Mutating a nanobody against an AraC-type domain protein

The target is a protein from a Sphingobacteriaceae bacterium, annotated as containing an AraC-type arabinose-binding/dimerisation domain. The sequence used may be just one domain of it.

Target sequence: MNRVFMKTHLLGMPFSAVIHRFKDIEQGDAHDHPFAFTSTILHGGYIEQIFSITEEGHWHTETVHRKPGDTFRVEATCIHKIIGLPNGECYTIILPEVKVREPHFWRFNEQGISCRVWSKRIFKPYQPAVSPANQQVR

The binder is a nanobody of 117 residues, with binding loops CDR1, CDR2 and CDR3.

Starting sequence: DVQLVESGGGVVQPGGSLRLSCVASGYSVDSVDSGWYRQAPGKEREKVAHINIDGNTKYADSAKGRFTISRDESKNTVYLQMNSLRPEDTAAYYCRADAWMEFDDYWGQGTLVTVSS

A model of the two together, with the target as the first chain:
């Protein structure tokens, strides 16, 4: 994937904004983020796959098409990967919020869910935090 | 904290060799992609070498056959072996960690390589 990161200094303020250029789809694992951010699609658009984990530890996905002009906020905990570039490339501008966590890479398959913190190589099985089980009628 | 510290730059004659080192802290070098970039005076910064988490490497045309990127997990270090150096290889060399797809990069401060007679 060819990505170009540029930091911008907004007029009169010590802000950073990040411009991403996507020329290829993501080949690696799904990931989440260190902060929530607001993204605006400037050109091209992309298709992403968003992953959700149920309280029971199952998972499902949805496919979302982001088009030029779209502006949306992404939670730090949102797990996704870019799976399509309908127009061959996409430019976005990203306005990050304050960092609140370390990002992880995620794998979802028939064997279950695993993740790793970005700074470590080894994937570990993931079990969602579970309150006492309520599968019994009570 | 993430920190990248390059070393190994210097002045060499054409045809010489240098080995650049990039010592990482705050993460394991085998958990992210790494790259070496260079910027000559008056030119844009360019990628010269890349190594992904699986160990696969990729080089700019100007570096193929002469430069080798590698890493050593035990020393948490990324290397650039530069052989058959030419005057046009003169630049500041920077290592980069691609921590994840949509987050900002980590860069070292750079090490200067000068190739001259």
């Amino acid at each position: 994937m060819n990505r170009v990161f540029m930091k911008t200094h907004l007029l009169g303020m010590p802000f950073s904004a990040v411009i991403h250029r996507f020329k290829d789809i993501e080949q690696g694992d799904a990931h989440d983020h260190p902060f929530a951010f607001t993204s605006t699609i400037l050109h091209g658009g992309y298709i992403e796959q968003i992953f959700s984990i149920t309280e029971e530890g199952h998972w499902h996905t949805e496919t979302v098409h982001r088009k030029p002009g779209d502006t949306f906020r992404v939670e730090a905990t949102c797990i996704h990967k870019i799976i399509g570039l309908p127009n061959g490339e996409c430019y976005t501008i990203i306005l990050p919020e304050v960092k609140v966590r370390e990002p992880h890479f995620w794998r979802f398959n028939e064997q279950g869910i695993s993740c790793r913190v970005w700074s470590k190589r080894i994937f570990k099985p993931y079990q969602p935090a579970v309150s006492p089980a309520n599968q019994q009628v009570r | 904290d993430v920190q990248l510290v390059e070393s190994g730059g210097g002045v060499v004659q054409p045809g010489g060799s240098l080995r650049l080192s990039c010592v990482a802290s705050g993460y394991s070098v085998d958990s992210v992609d790494s790259g070496w970039y260079r910027q000559a005076p008056g030119k844009e910064r360019e990628k010269v070498a890349h190594i992904n988490i699986d160990g696969n490497t990729k080089y700019a045309d100007s570096a193929k056959g002469r430069f080798t990127i590698s890493r050593d997990e035990s020393k948490n270090t990324v290397y650039l072996q530069m052989n058959s150096l030419r005057p046009e290889d003169t630049a500041a060399y920077y290592c980069r960690a691609d921590a994840w797809m949509e987050f900002d990069d980590y860069w070292g401060q750079g090490t200067l390589v000068t190739v001259s007679s």

The site on the target includes strand residues R3, H20, F37, I94, F105 and R116, and the loop stretches H31 to F35, K99 to P103 and W118 to R121. Both chains are numbered sequentially, without an antibody numbering scheme.

Nothing here has been assayed: all structures and effects on binding are model predictions. Each design is made from the best one so far, called the reference, and compared with it. Mutations are always in the binder.

1. Is predicted binding lost with S28D/E102G? Result: No, it is gained. In CDR1, D28 keeps the serine's backbone hydrogen bond to target S119, and adds a salt bridge to target K120 and a hydrogen bond to the backbone of R121. In CDR3, glycine gives up hydrogen bonds to target H20, H33 and H80, but removes a negative charge close to target E26. The binder's F103 gains contact with target F5 and V18. Either mutation could be responsible, and both enter the reference.

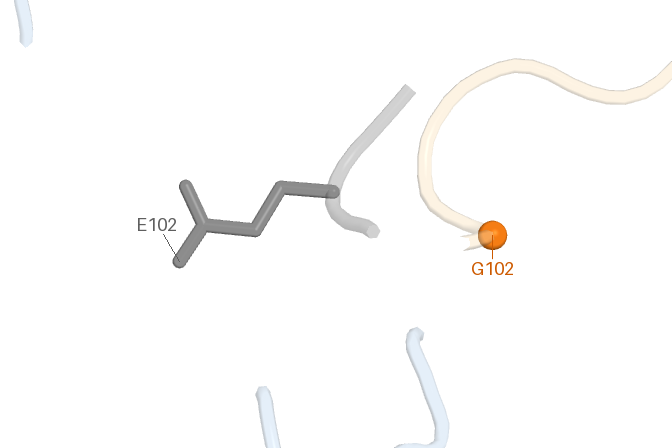
E102G, with the old binder laid onto the new pose and no target residue near enough to draw; close-ups show old side chains in gray, new ones in orange and target residues in blue. In every panel, a dashed line is a polar contact in that particular model; the discussion ignores those that don't recur across predictions.

2. Does S31L leave modelled binding intact? Result: No, it impairs it severely. The CDR1 serine hydrogen-bonds to the backbone of target W118 and S119, and through its own backbone to target R116. Leucine still lies against target S119 to R121 but makes none of these bonds, and the binder's D28 switches its salt bridge from K120 to R121. A small hydroxyl side chain seems to matter more here than hydrophobic bulk.

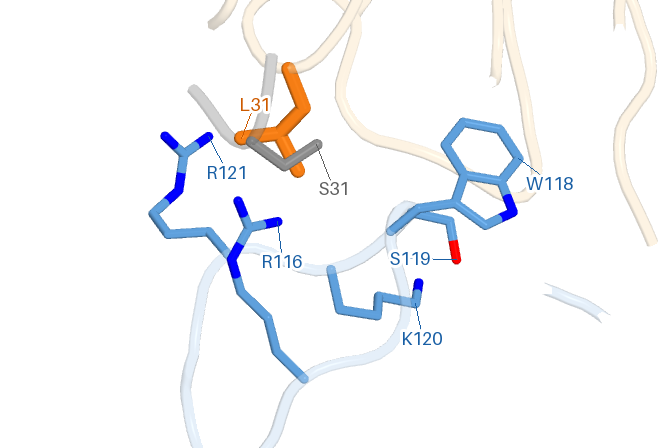
S31L beside target R116 and W118 to R121.

3. Is binding expected to be worse or better with D28P/D30H? Result: Much worse, and the model cannot place the binder reliably. The mutations remove CDR1 acids lying against target K120 and R121. Proline also lacks a backbone NH, which could disrupt pairing with target S119. The effects cannot be separated.

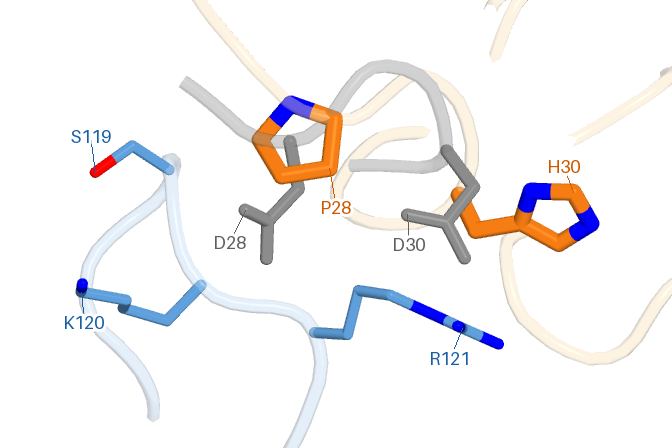
D28P/D30H with target S119, K120 and R121.

4. Does G26Q/S31G cost binding in the model? Result: Yes, binding declines. Binder position 26 only grazes target S119 with either residue. G31 keeps the backbone bond to target R116 but loses the serine's other contacts, and the salt bridges from binder D28 to target K120 and binder D54 to target R121 disappear. The missing hydroxyl is the likelier cause, though G26Q may contribute.

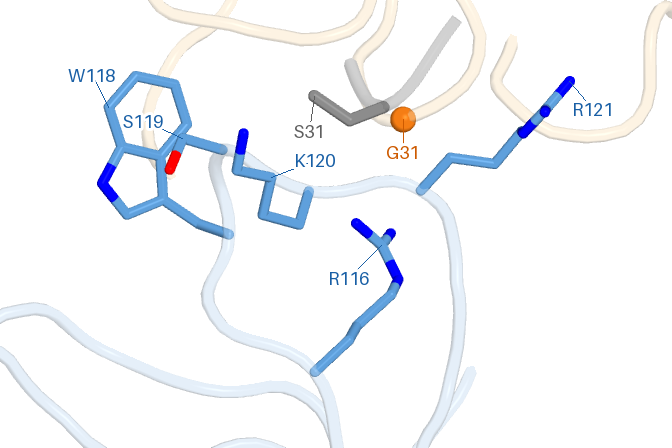
S31G with target R116 and W118 to R121.

5. Does predicted binding survive D28L/F103Y? Result: No, it falls sharply, with no trustworthy pose. Leucine cannot reproduce the salt bridge from binder D28 to target K120. Tyrosine adds a polar hydroxyl to a CDR3 ring that sits among hydrophobic target F5, V18 and F35. Either change could be costly.

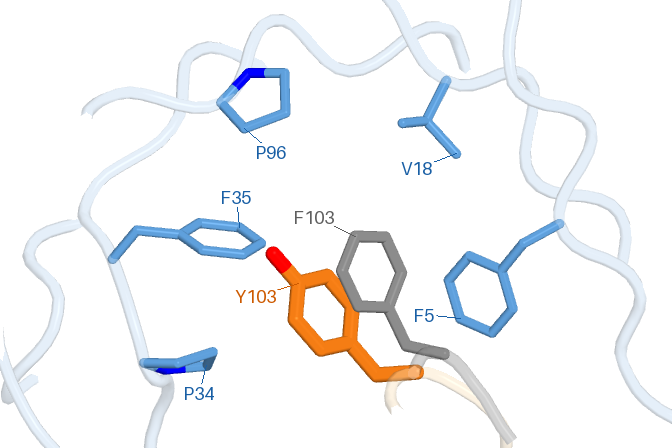
F103Y laid onto the earlier pose, near target F5, V18, P34, F35 and P96.

6. Is computed binding worse or better with Y27P/M101F? Result: Far worse. In CDR1, proline still touches target W118 and S119, as the tyrosine does. In CDR3, phenylalanine keeps the methionine's contacts with target R3, H31 and F105 and adds a backbone bond to R3. However, the pose shifts, separating binder V2 from target W118 and binder D54 from target R121. Proline may distort CDR1, or the rigid ring may fit poorly at 101.

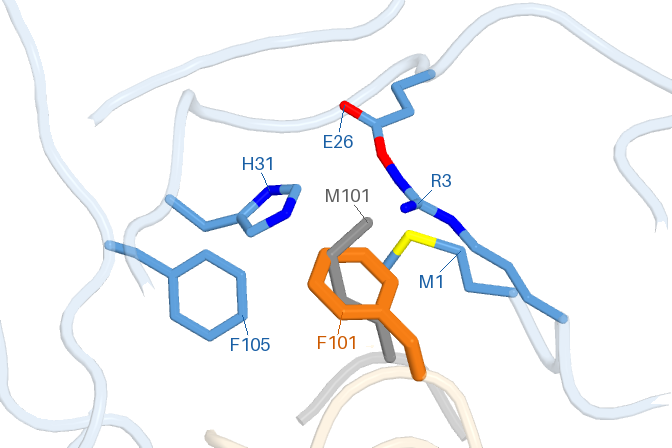
M101F among target M1, R3, E26, H31 and F105.

7. Is binding predicted to be lost with W100R? Result: No, it improves. The CDR3 tryptophan rests on target H31 to P34 and P103, whereas arginine only brushes target Q27, G28 and F105, so its own contacts do not explain the gain. The pose shifts: binder M101 reaches target P103, H104 and W118, and binder F103 now sits against target H20, H33, F35, F37 and I94. Removing the bulky ring may let the loop settle better. This design becomes the reference.

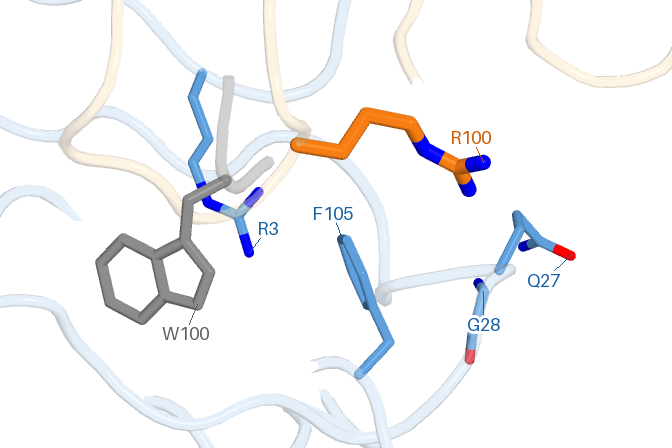
W100R, with the old binder laid onto the new pose, near target R3, Q27, G28 and F105.

8. Does M101P/F103L leave expected binding intact? Result: No, it impairs it. Proline keeps the methionine's contacts with target H31, P103 and F105 but loses H104 and W118. Leucine touches only target P34 and F35, leaving much of the phenylalanine's patch uncovered. Both smaller side chains bury less surface, which plausibly explains the decline.

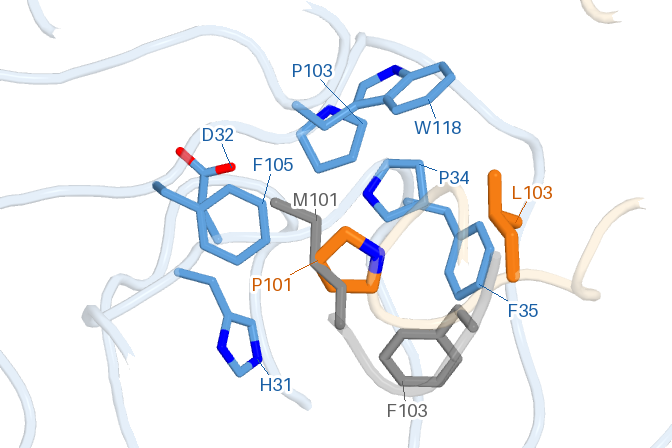
M101P/F103L with target H31, D32, P34, F35, P103, F105 and W118.

9. Is modelled binding worse or better with M101P alone? Result: Worse. Of the methionine's partners, proline retains only target H31. Binder G102 also loses its backbone bond to target H20, and binder F103 leaves target H33, suggesting that the loop is displaced. Since proline is harmful by itself here, the decline in design 8 cannot be pinned on F103L.

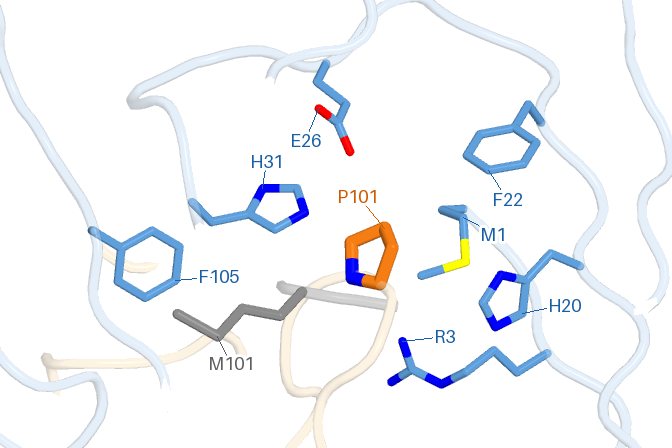
M101P near target M1, R3, H20, F22, E26, H31 and F105.

10. Is predicted binding lost with M101P/D104L? Result: No, it is gained. Proline makes only glancing contact with target M1 and F105. The CDR3 aspartate scarcely reaches target P34 and P103, but leucine packs against P103 and K99, whose hydrocarbon portions suit it. Binder R100 now hydrogen-bonds to target H31 and the backbone of D32. Comparison with design 9 shows that D104L more than offsets the proline's cost, though it is not tested without proline. Both mutations join the reference.

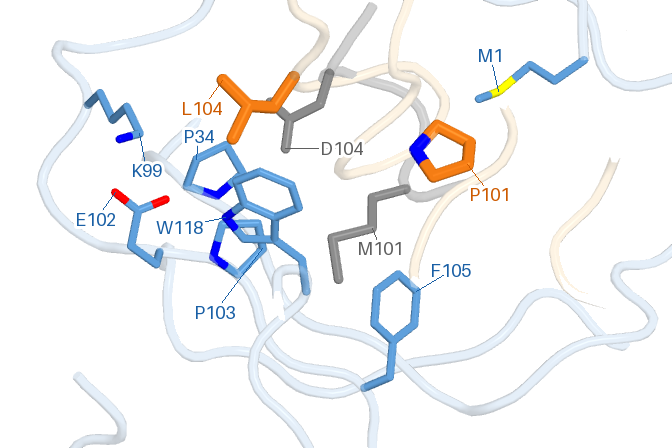
M101P/D104L with target M1, P34, K99, E102, P103, F105 and W118.

11. Does L104W/Y106L preserve computed binding? Result: No, it weakens it greatly. Tryptophan abandons the leucine's place on target K99 and P103 for W118, while binder position 106, at the end of CDR3, loses its hold on W118. The pose shifts and binder R100 loses its bonds to target H31 and D32. Excess bulk at 104, the missing ring at 106, or both may be responsible.

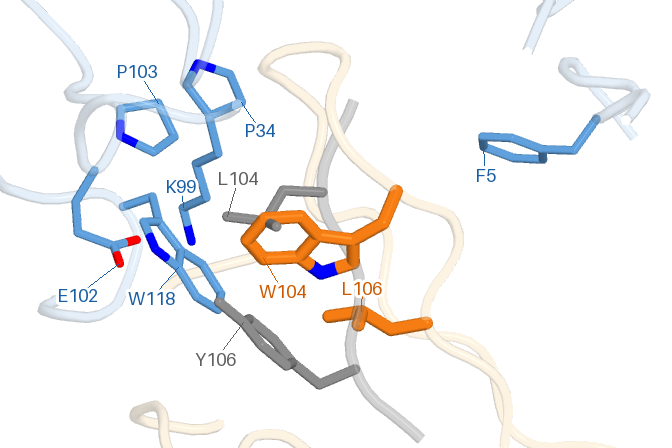
L104W/Y106L with target F5, P34, K99, E102, P103 and W118.

12. Is binding predicted to be worse or better with Y27D? Result: Much worse, and no dependable pose emerges. The CDR1 tyrosine lies against target W118 and S119. A short, charged aspartate offers little surface to a tryptophan, so this position appears to need its ring, even with basic target residues nearby.

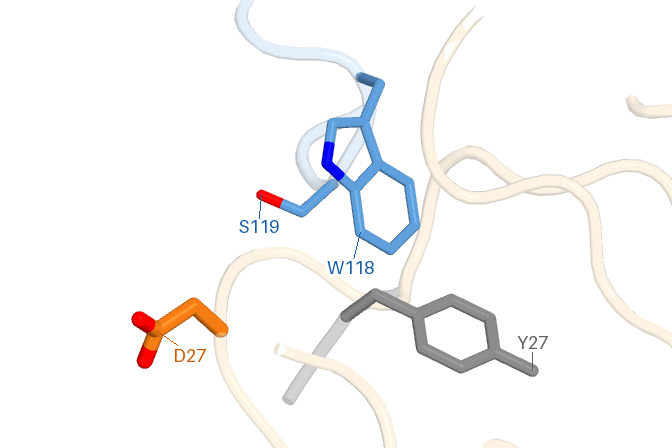
Y27D laid onto the earlier pose, beside target W118 and S119.

13. Does the model lose binding with I53Q/R100Q? Result: Yes, it declines steeply. In CDR2, position 53 trades packing on target R121 for a hydrogen bond to R116. At binder position 100, glutamine retains only contact with target P103, losing the arginine's bonds to H31, H33 and the D32 backbone. That loss is the likelier cause, although it is not isolated.

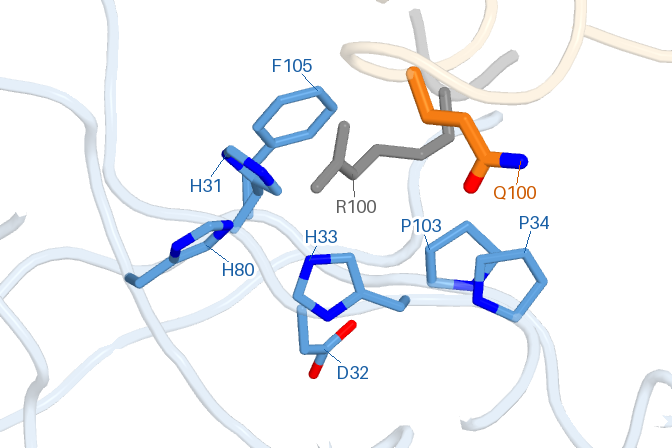
R100Q near target H31 to P34, H80, P103 and F105.

14. Does I53D leave predicted binding intact? Result: Yes, essentially untouched. Isoleucine packs against target R121, whereas aspartate forms a salt bridge and a backbone hydrogen bond with it. These may merely repay the lost packing and the cost of shedding water. The reference keeps I53.

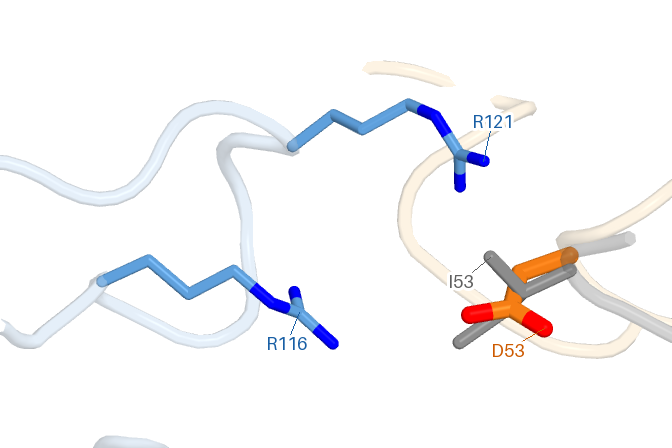
I53D with target R116 and R121.

15. Is expected binding worse or better with S31H/R100N? Result: Far worse, with the binder's placement left uncertain. Histidine is probably too large for the serine's spot against the backbone of target W118 and S119. Asparagine is probably too short to reproduce the arginine's bonds to target H31 to H33. Either could account for the drop.

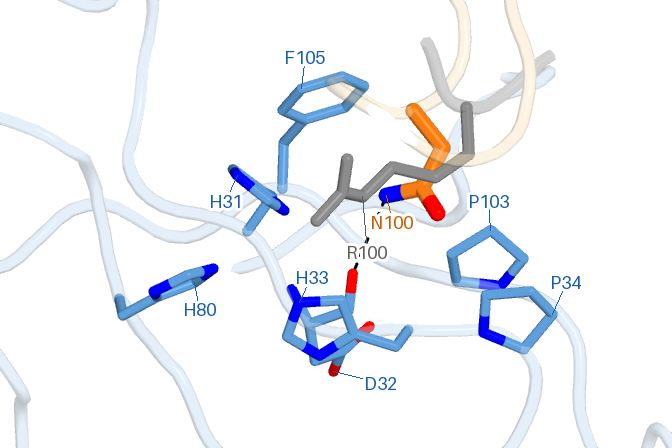
R100N near target H31 to P34, H80, P103 and F105.

16. Is modelled binding lost with S31N/A99M? Result: Yes, it drops heavily, and no convincing complex forms. Asparagine can hydrogen-bond but is larger than the serine it replaces. Methionine adds bulk where the CDR3 alanine already meets target W118. Crowding at either position is a plausible explanation.

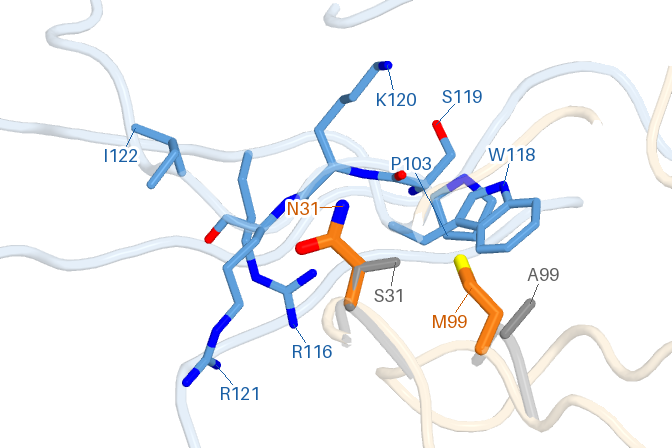
S31N/A99M laid onto the earlier pose, near target P103, R116 and W118 to I122.

17. Does Y27T/R100Q leave computed binding intact? Result: No, it impairs it badly, and the model settles on no pose. Threonine removes the ring that covers target W118 and S119, while glutamine removes the long arginine that reaches target H31 to H33. The outcome agrees with designs 12 and 13, without showing which mutation costs more.

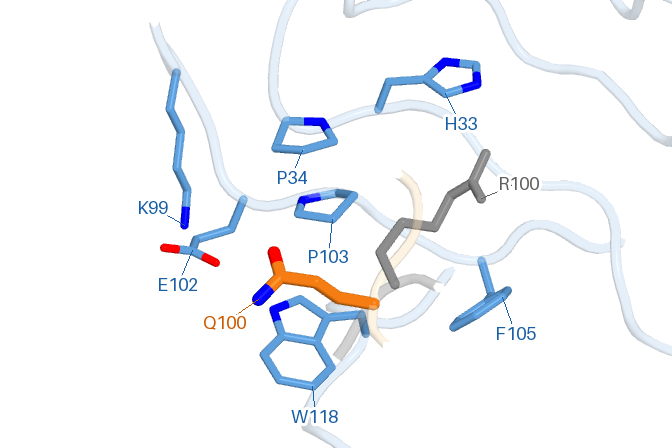
R100Q with target H33, P34, K99, E102, P103, F105 and W118.

The best overall is design 10, which carries S28D/W100R/M101P/E102G/D104L. Its modelled interface is confident, and it is predicted to bind far better than the starting nanobody.

Final sequence: DVQLVESGGGVVQPGGSLRLSCVASGYDVDSVDSGWYRQAPGKEREKVAHINIDGNTKYADSAKGRFTISRDESKNTVYLQMNSLRPEDTAAYYCRADARPGFLDYWGQGTLVTVSS

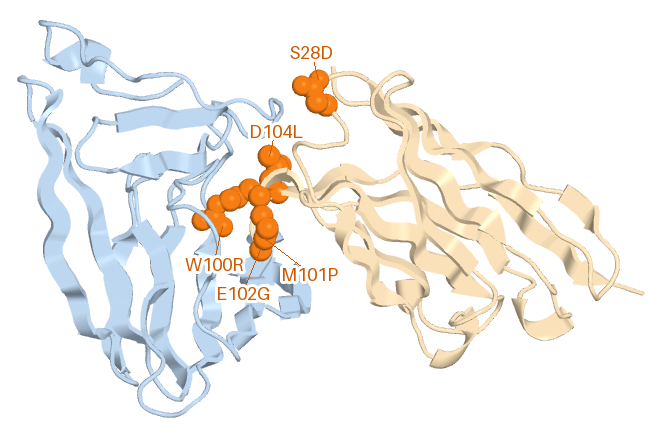
The final complex, with the target in pale blue, the binder in pale orange and side chains that differ from the start as orange spheres.

The predictions favor a binder that holds the target's W118 to R121 loop with CDR1. Single mutations give the clearest support to an aromatic Y27 against target W118 and a small S31 that hydrogen-bonds to the loop's backbone. Binder V2, V32, A99 and Y106 also surround W118. Acids at binder positions 28 and 54 pair with target K120 and R121, while position 53 accepts either isoleucine or aspartate.

In CDR3, they favor arginine over tryptophan at 100, where it ultimately bonds to target H31 to H33, and leucine at 104 against target K99 and P103. The favored loop also has G102 bonding through its backbone to target H20, F103 covering the patch around target F35, F37 and I94, and D105 pairing with target R3, though none of these is tested alone.

The changes to avoid, by these predictions, are replacing S31, losing the ring at 27, and placing proline at 101 without leucine at 104. Shortening R100, making D28 nonpolar and enlarging A99 or L104 also look unfavorable, but that evidence comes only from paired mutations.